The target is a DUF3040 domain-containing protein.

Target sequence: MEVSRVSGTDDDPRAAELRRAVARLRRDLAAHPAELPDRAIADDELAALDAMVRTGAPELHRLRRSLLLIAGALGSVSALGPALTGVRVAIDLFGSVPQGRGRE

Starting antibody Fv, numbered sequentially along each chain: VH: QVQLVQSGAEVKKPGASVKVSCKAFGYTFDDYAIHWVRQAPGQGLEWVGWIFPYDGETNYAQKFQGRVTMTRDTSISTAYMELSRLRSDDTAVYYCARTLEGYILFAIWGQGTMVTVSS VL: DIQMTQSPSSVSASVGDRVTIACRASESVKNLLNWYQQRPGKAPQLLIYAASNLQSGVPSRFSGSGSGTDFTLTINSLQPEDFATYYCQQVYKTPLTFGGGTKLEIK

Co-folded model of the target and the binder:
Amino acid sequence: MEVSRVSGTDDDPRAAELRRAVARLRRDLAAHPAELPDRAIADDELAALDAMVRTGAPELHRLRRSLLLIAGALGSVSALGPALTGVRVAIDLFGSVPQGRGRE
Amino acid sequence: QVQLVQSGAEVKKPGASVKVSCKAFGYTFDDYAIHWVRQAPGQGLEWVGWIFPYDGETNYAQKFQGRVTMTRDTSISTAYMELSRLRSDDTAVYYCARTLEGYILFAIWGQGTMVTVSS
Amino acid sequence: DIQMTQSPSSVSASVGDRVTIACRASESVKNLLNWYQQRPGKAPQLLIYAASNLQSGVPSRFSGSGSGTDFTLTINSLQPEDFATYYCQQVYKTPLTFGGGTKLEIK
């Protein structure tokens, strides 16, 4: 469905923002100089977020679960704070659904 | 401080092209999408498209597809919008705007660039 | 494309009045709806995002409500600086379309 348009275009801006936020956090995490005991958990959950957004209909509960795990793994790392906030905000764009009671 | 500064006003003839620049200050240019919005005199706002500076990925409103090209030069933190085959109804102020991290909202706007297309 | 219809296109009001501006989407945009204020000769400024959240620095006399297709911006107790044009914008689906605007004029 998404491949019928120009390269990199998707009609869902929420998915685009989440993809960008996840990509930024993954880059910042990879560049972080210190050993992080839960880095693998964060990496796995960031990959799961990326996979969910590619399906075009991510379930909000799954997005929030991944966020909790990522925040638990990375939340104390002040250098990653802005990128982590970006992921939270991007996931919250899907959370506008609780007022509407659906996914999307 | 975060700021977007655009190139100066342009006067063009029908059929020509115009390239408007938008230089970013005070933040990591690569991390935020730049959107372009235009406003014809006395009229409302019209979304043209976006570019994500990190990888150059773009999305254009279908109305402009084939006539608009958005690019960037990350070494000078500058985004560009080029509009070709100009018509008189392309006369407008063209704005660039930046989102906040993770939000889809335009919190930071350039000052606007007037493009006048006349014979 | 999602069509955004604002009403009224203009409204005259006095300082101290309460004004309500409506915005209707041609299909559901959930709560992904922003409001902007534009003063003559200036770039737009964000007022409200996600239908009801006030941007930092925006006075509490502004409020937004709605979800799905029907949204409102309310200005309680108008001030002289509120005379401007107001735009809604859906950010649910590209192109990120704006309403036609509502010009708020002093009576």

All structures and outcomes here reflect how a prediction model sees the interface, and none comes from an experiment.

Round 1 changes light-chain Thr94 to Tyr in CDR-L3, and predicted affinity is much higher. Threonine rests against target Asp11 and shares a backbone hydrogen bond with it. Tyrosine gives up that bond but covers both Asp11 and Pro13, while the pose shifts and heavy-chain Trp50 leaves target Arg20. Aromatic rings pack well against proline, which may explain the gain. This variant becomes the baseline.

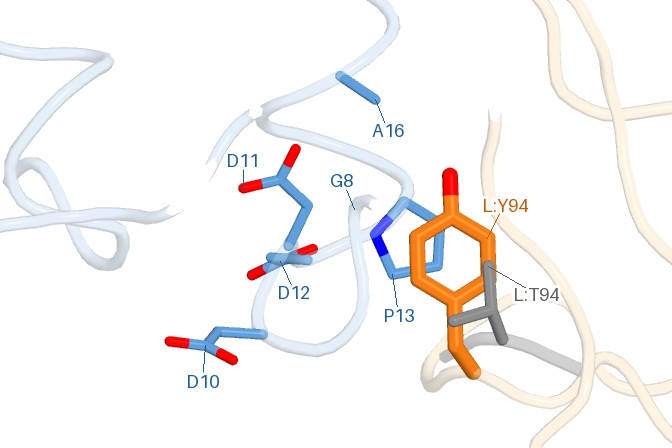
Light-chain Thr94 to Tyr near target Asp11 and Pro13, with the old side chain gray, the new one orange and target residues blue. These views use one predicted model apiece and draw its polar contacts as dashes; only those that persist from model to model count as bonds in the text.

Round 2 tries light-chain Tyr94 to Pro, and computed binding goes down sharply. The model cannot place this variant reliably, so there are no new contacts to read. Proline removes the aromatic ring and constrains the backbone, and either could unsettle the loop. Tyrosine stays.

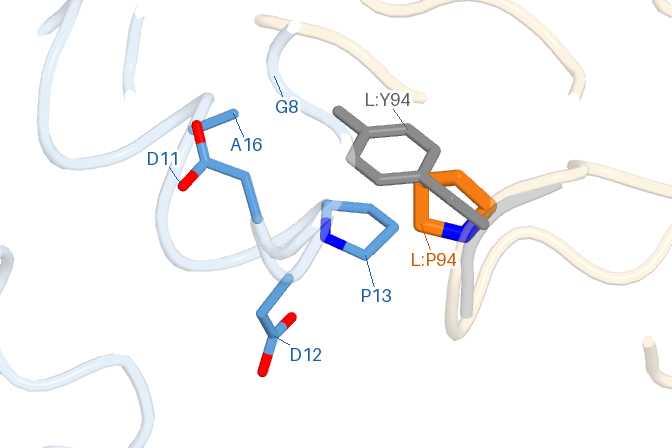
Light-chain Tyr94 to Pro, overlaid on the baseline pose, near target Asp11 and Pro13.

In round 3, light-chain Tyr94 to Asn is predicted to weaken binding. Asparagine still touches target Asp11 and Pro13, and the residue adds hydrogen bonds to the backbone of Asp10 and Asp11. These bonds apparently cannot replace a broad ring surface, and the baseline stands.

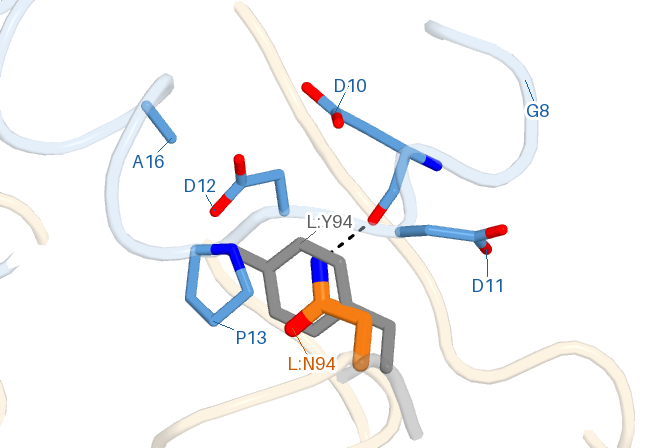
Light-chain Tyr94 to Asn beside target Asp10, Asp11 and Pro13.

Round 4 pairs light-chain Tyr94 to Asn with Tyr49 to Asp in the light-chain framework. Predicted binding is greatly reduced, and neither is kept. Asn94 touches target Pro13 and bonds to the Asp11 backbone, while Asp49 loses the tyrosine's faint contact with target Arg103. The drop exceeds that for Asn94 alone, suggesting an added cost from Asp49 that so slight a contact hardly explains.

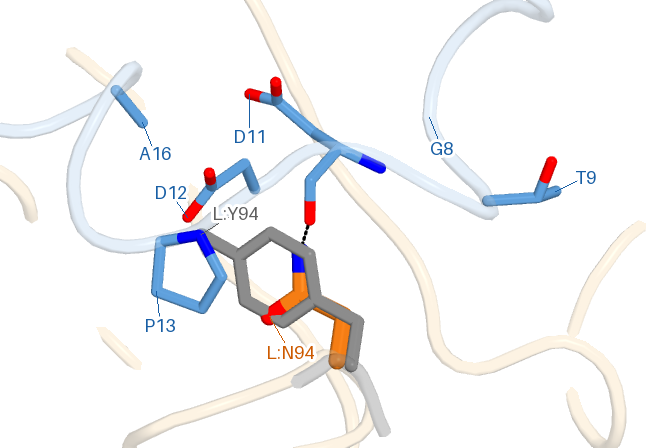
Light-chain Tyr94 to Asn with target Thr9, Asp11 and Pro13.

Round 5 combines light-chain Leu32 to Ser in CDR-L1 with light-chain Tyr94 to Phe, and the modelled interface deteriorates badly. In a shifted pose, phenylalanine covers target Asp11, Pro13 and Ala16, and heavy-chain Asp31 gains a backbone hydrogen bond to target Arg20. Serine, however, loses the leucine's packing against target Arg14. That loss is a plausible cause, though the missing tyrosine hydroxyl may also matter. Both substitutions are dropped.

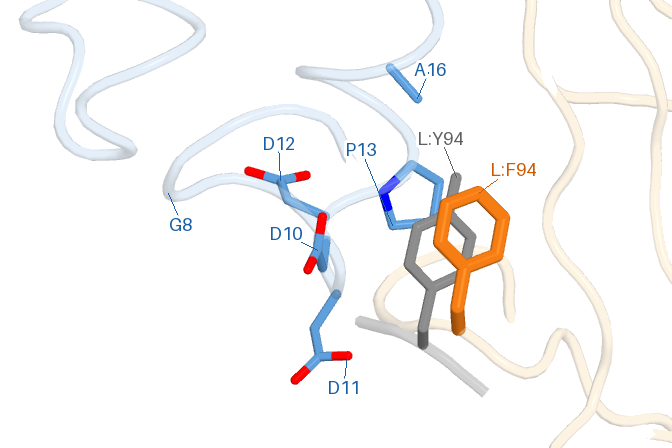
Light-chain Tyr94 to Phe near target Asp11, Pro13 and Ala16.

Round 6 makes two heavy-chain substitutions, Asp30 to Ile in CDR-H1 and Tyr103 to His in CDR-H3. Computed binding goes up, and both enter the baseline. Asp30 has no lasting partner, whereas isoleucine grazes target Arg27. Histidine keeps the tyrosine's contact with target Val89 and trades those with Arg101 and Arg103 for a hydrogen bond to Glu104. The pose also shifts, bringing heavy-chain Ala33 against target Arg20. A smaller polar ring may fit better here, but either substitution could be responsible.

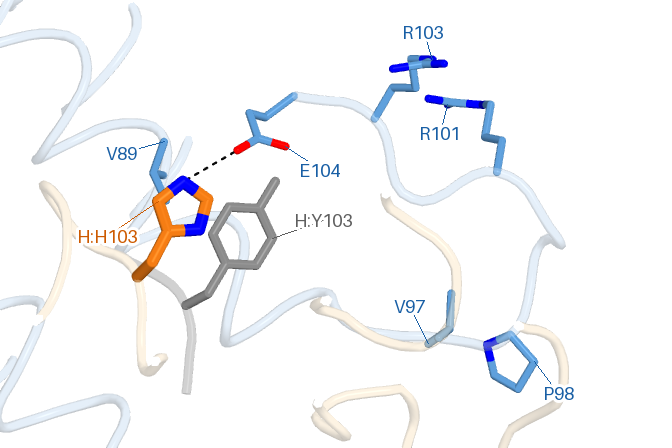
Heavy-chain Tyr103 to His among target Val89, Arg101, Arg103 and Glu104.

Round 7 tests heavy-chain His103 to Asp with light-chain Tyr94 to Lys, and predicted affinity is far lower. The antibody adopts a different pose. Position 103 leaves target Val89 and forms a salt bridge with Arg20, but lies close to the similarly charged Glu17. Lysine only brushes target Asp10, where the baseline tyrosine spans Asp11, Asp12 and Pro13. The new charge pair seems a poor exchange for the lost packing, and the baseline is retained.

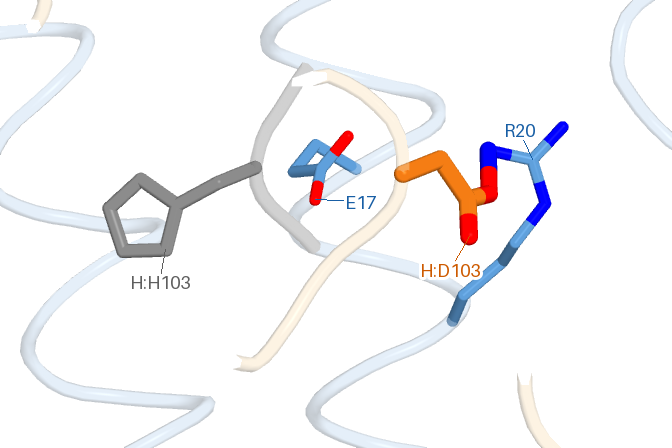
Heavy-chain His103 to Asp near target Glu17 and Arg20, with the baseline overlaid on the new pose.

In round 8, heavy-chain Gly56 to Gln in CDR-H2 and light-chain Tyr94 to Arg are together predicted to weaken binding greatly. In the baseline, glycine just reaches target Ser4 and tyrosine covers Asp11 through Pro13. The variant has no dependable pose, so contacts cannot explain the result, although losing the ring fits earlier rounds. Neither substitution is carried forward.

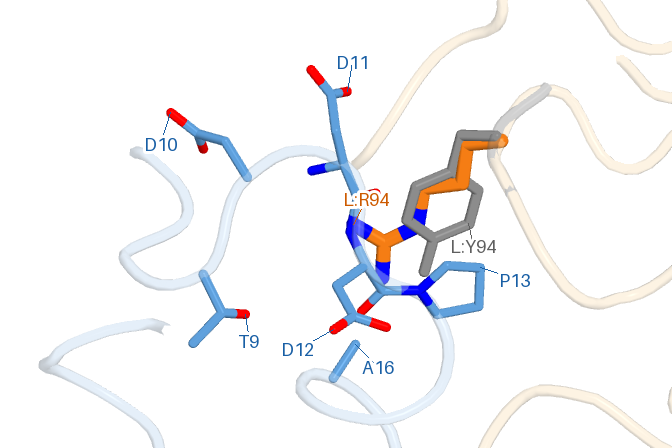
Light-chain Tyr94 to Arg, overlaid on the baseline pose, near target Asp11, Asp12 and Pro13.

Round 9 changes heavy-chain Ile104 to Gln in CDR-H3 and light-chain Leu32 to Val. Computed binding falls steeply, so the baseline holds. Isoleucine lies against target Pro13, Arg14, Glu17 and Leu93. Glutamine bonds to the Pro13 backbone but loses Arg14 and Leu93. The shorter valine also loses target Arg14, and light-chain Tyr94 slips off target Asp12. Together the substitutions probably strip away useful nonpolar packing around the arginine.

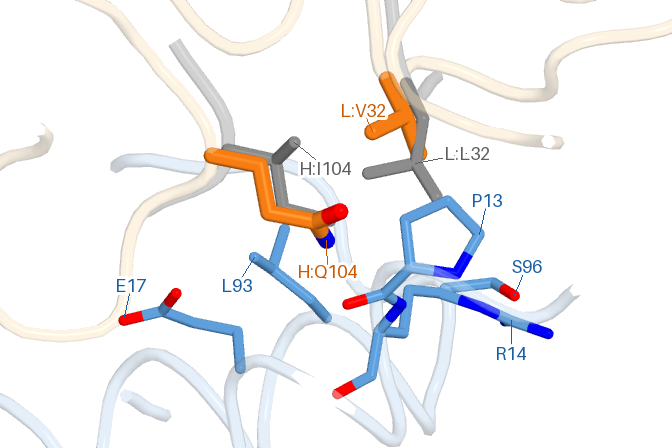
Heavy-chain Ile104 to Gln and light-chain Leu32 to Val around target Pro13, Arg14, Glu17 and Leu93.

Round 10 brings heavy-chain Thr58 to Trp in CDR-H2 and light-chain Asn31 to Ser in CDR-L1. Predicted binding is essentially unchanged. Threonine skims target Ser4 and Arg5, while tryptophan settles against Val3 and Arg5. Serine has less contact with target Ser96 than asparagine does, and light-chain Tyr94 loses target Asp12. Gains and losses may cancel, or all may be minor. The pair is not adopted.

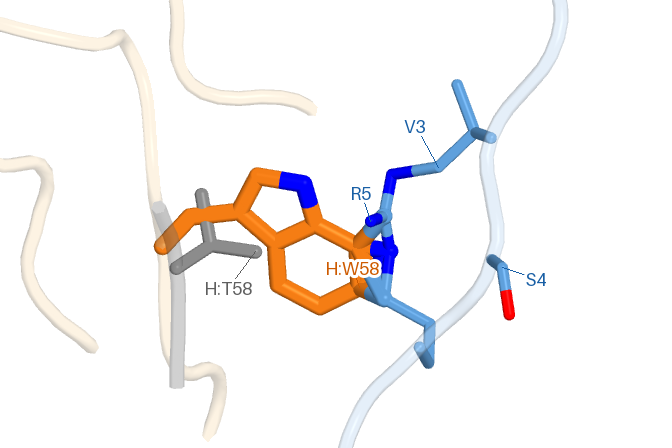
Heavy-chain Thr58 to Trp beside target Val3, Ser4 and Arg5.

Round 11 alters CDR-H2 with heavy-chain Phe52 to Asp and Tyr54 to Asn, and the modelled interface improves. The two rings lie against target Arg20 and Arg27, respectively. In a shifted pose, their replacements keep those contacts, with aspartate adding a salt bridge to Arg20 and asparagine a hydrogen bond to Arg27. These arginines appear to suit compact polar partners, though the two contributions cannot be separated. Both join the baseline.

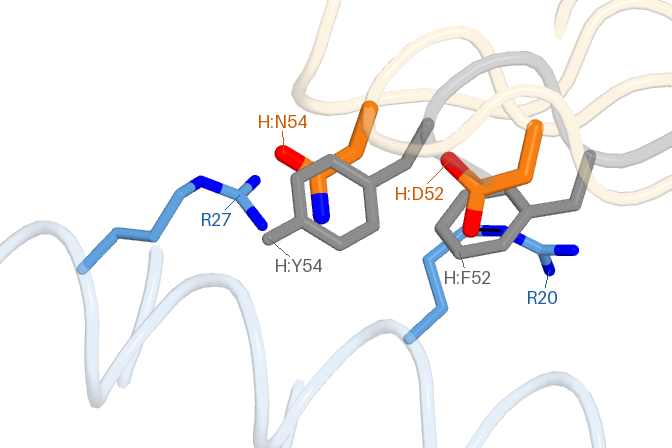
Heavy-chain Phe52 to Asp and Tyr54 to Asn with target Arg20 and Arg27.

In round 12, heavy-chain Ile30 to Thr leaves predicted affinity about level. Isoleucine now rests against target Arg27, which threonine scarcely reaches, so this packing seems to contribute little. Isoleucine remains.

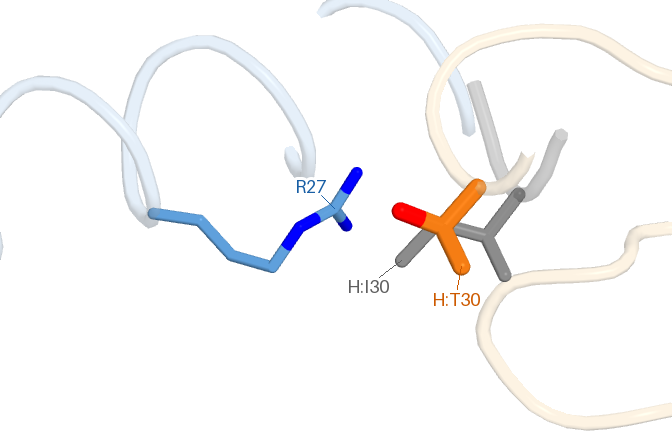
Heavy-chain Ile30 to Thr beside target Arg27.

Round 13 tries heavy-chain Gly56 to Val, and computed binding hardly moves. Neither residue makes a persistent target contact in this pose, which is consistent with a tolerant position. The baseline keeps glycine.

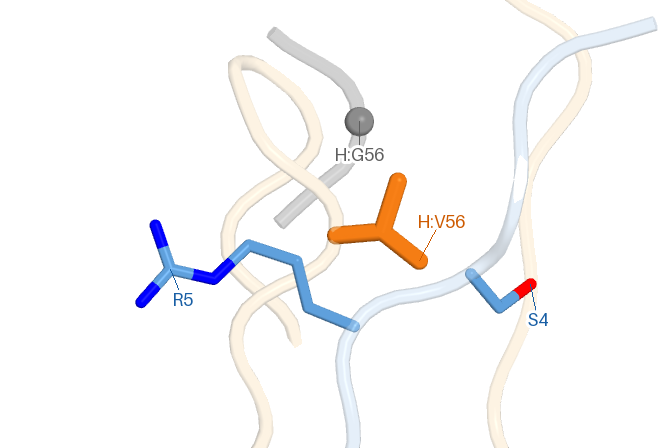
Heavy-chain Gly56 to Val with target Ser4 and Arg5.

Round 14 combines heavy-chain Asp31 to Asn in CDR-H1 with heavy-chain Ile104 to Arg. Predicted binding is sharply reduced, and both are set aside. Neutral asparagine still touches target Arg24 but loses the salt bridges to Arg24 and Arg27. The new arginine pairs with target Glu17 while giving up Arg14 and Leu93, and the antibody sits differently. Lost charge pairing, lost nonpolar packing or both may be the cause.

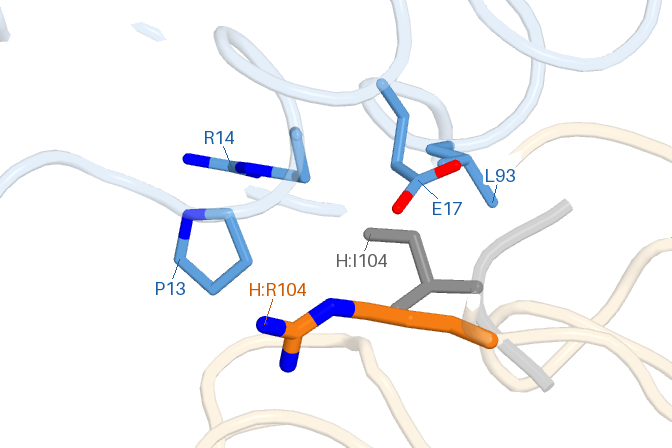
Heavy-chain Ile104 to Arg among target Pro13, Arg14, Glu17 and Leu93.

Round 15 tests heavy-chain Thr58 to Ser with light-chain Tyr94 to Arg, and the modelled interface deteriorates severely. Position 58 loses its backbone hydrogen bond to target Arg5, and position 94 loses its hold on target Asp11, Asp12 and Pro13. The pose shifts, and the salt bridge from heavy-chain Glu57 to target Arg19 disappears. Nearby aspartates evidently do not guarantee a partner for a positive side chain. The baseline stays.

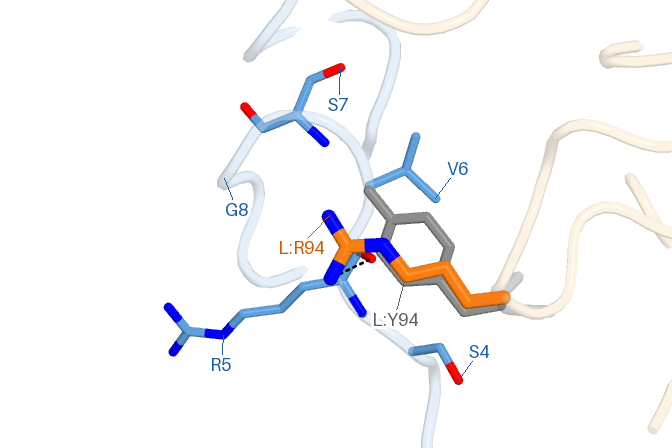
Light-chain Tyr94 to Arg with target Ser4 through Gly8, the baseline overlaid on the new pose.

The best design overall is the baseline from round 11, with much higher predicted affinity than the start and a confidently modelled interface. It carries light-chain Thr94 to Tyr and heavy-chain Asp30 to Ile, Phe52 to Asp, Tyr54 to Asn and Tyr103 to His.

Final sequence: VH: QVQLVQSGAEVKKPGASVKVSCKAFGYTFIDYAIHWVRQAPGQGLEWVGWIDPNDGETNYAQKFQGRVTMTRDTSISTAYMELSRLRSDDTAVYYCARTLEGHILFAIWGQGTMVTVSS VL: DIQMTQSPSSVSASVGDRVTIACRASESVKNLLNWYQQRPGKAPQLLIYAASNLQSGVPSRFSGSGSGTDFTLTINSLQPEDFATYYCQQVYKYPLTFGGGTKLEIK

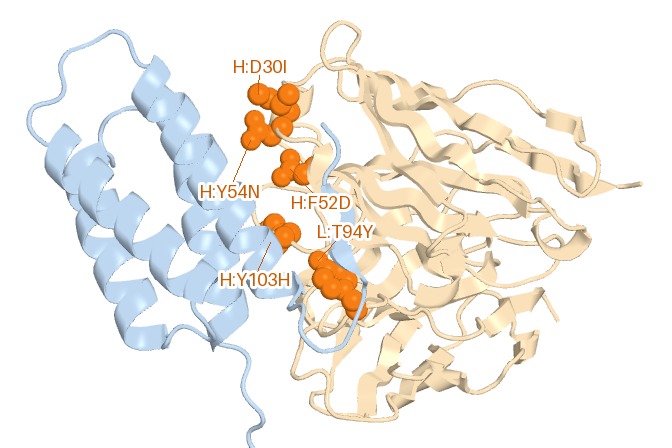
The final complex, with the target pale blue, the antibody pale orange and side chains that differ from the start as orange spheres.

Against this target, the predictions favor close packing around Pro13 and Arg14. The clearest preference is for tyrosine at light-chain 94, covering target Asp11 through Pro13. Paired substitutions also point to aliphatic side chains, with heavy-chain Ile104 reaching target Arg14 and Leu93, and light-chain Leu32 meeting the same arginine.

Along target Arg20, Arg24 and Arg27, the predictions favor acidic or hydrogen-bonding partners, supplied by heavy-chain Asp31, Asp52 and Asn54. A ring at heavy-chain 103 maintains contact with target Val89. These preferences likewise rest on paired changes, while heavy-chain 30 and 56 each tolerate an alternative on their own.

The predictions argue against proline or asparagine at light-chain 94, and probably against positive charge there, shorter side chains at light-chain 32, aspartate at light-chain 49 and polar residues at heavy-chain 104. Added hydrogen bonds and salt bridges tend to accompany better computed binding only when the central packing is preserved.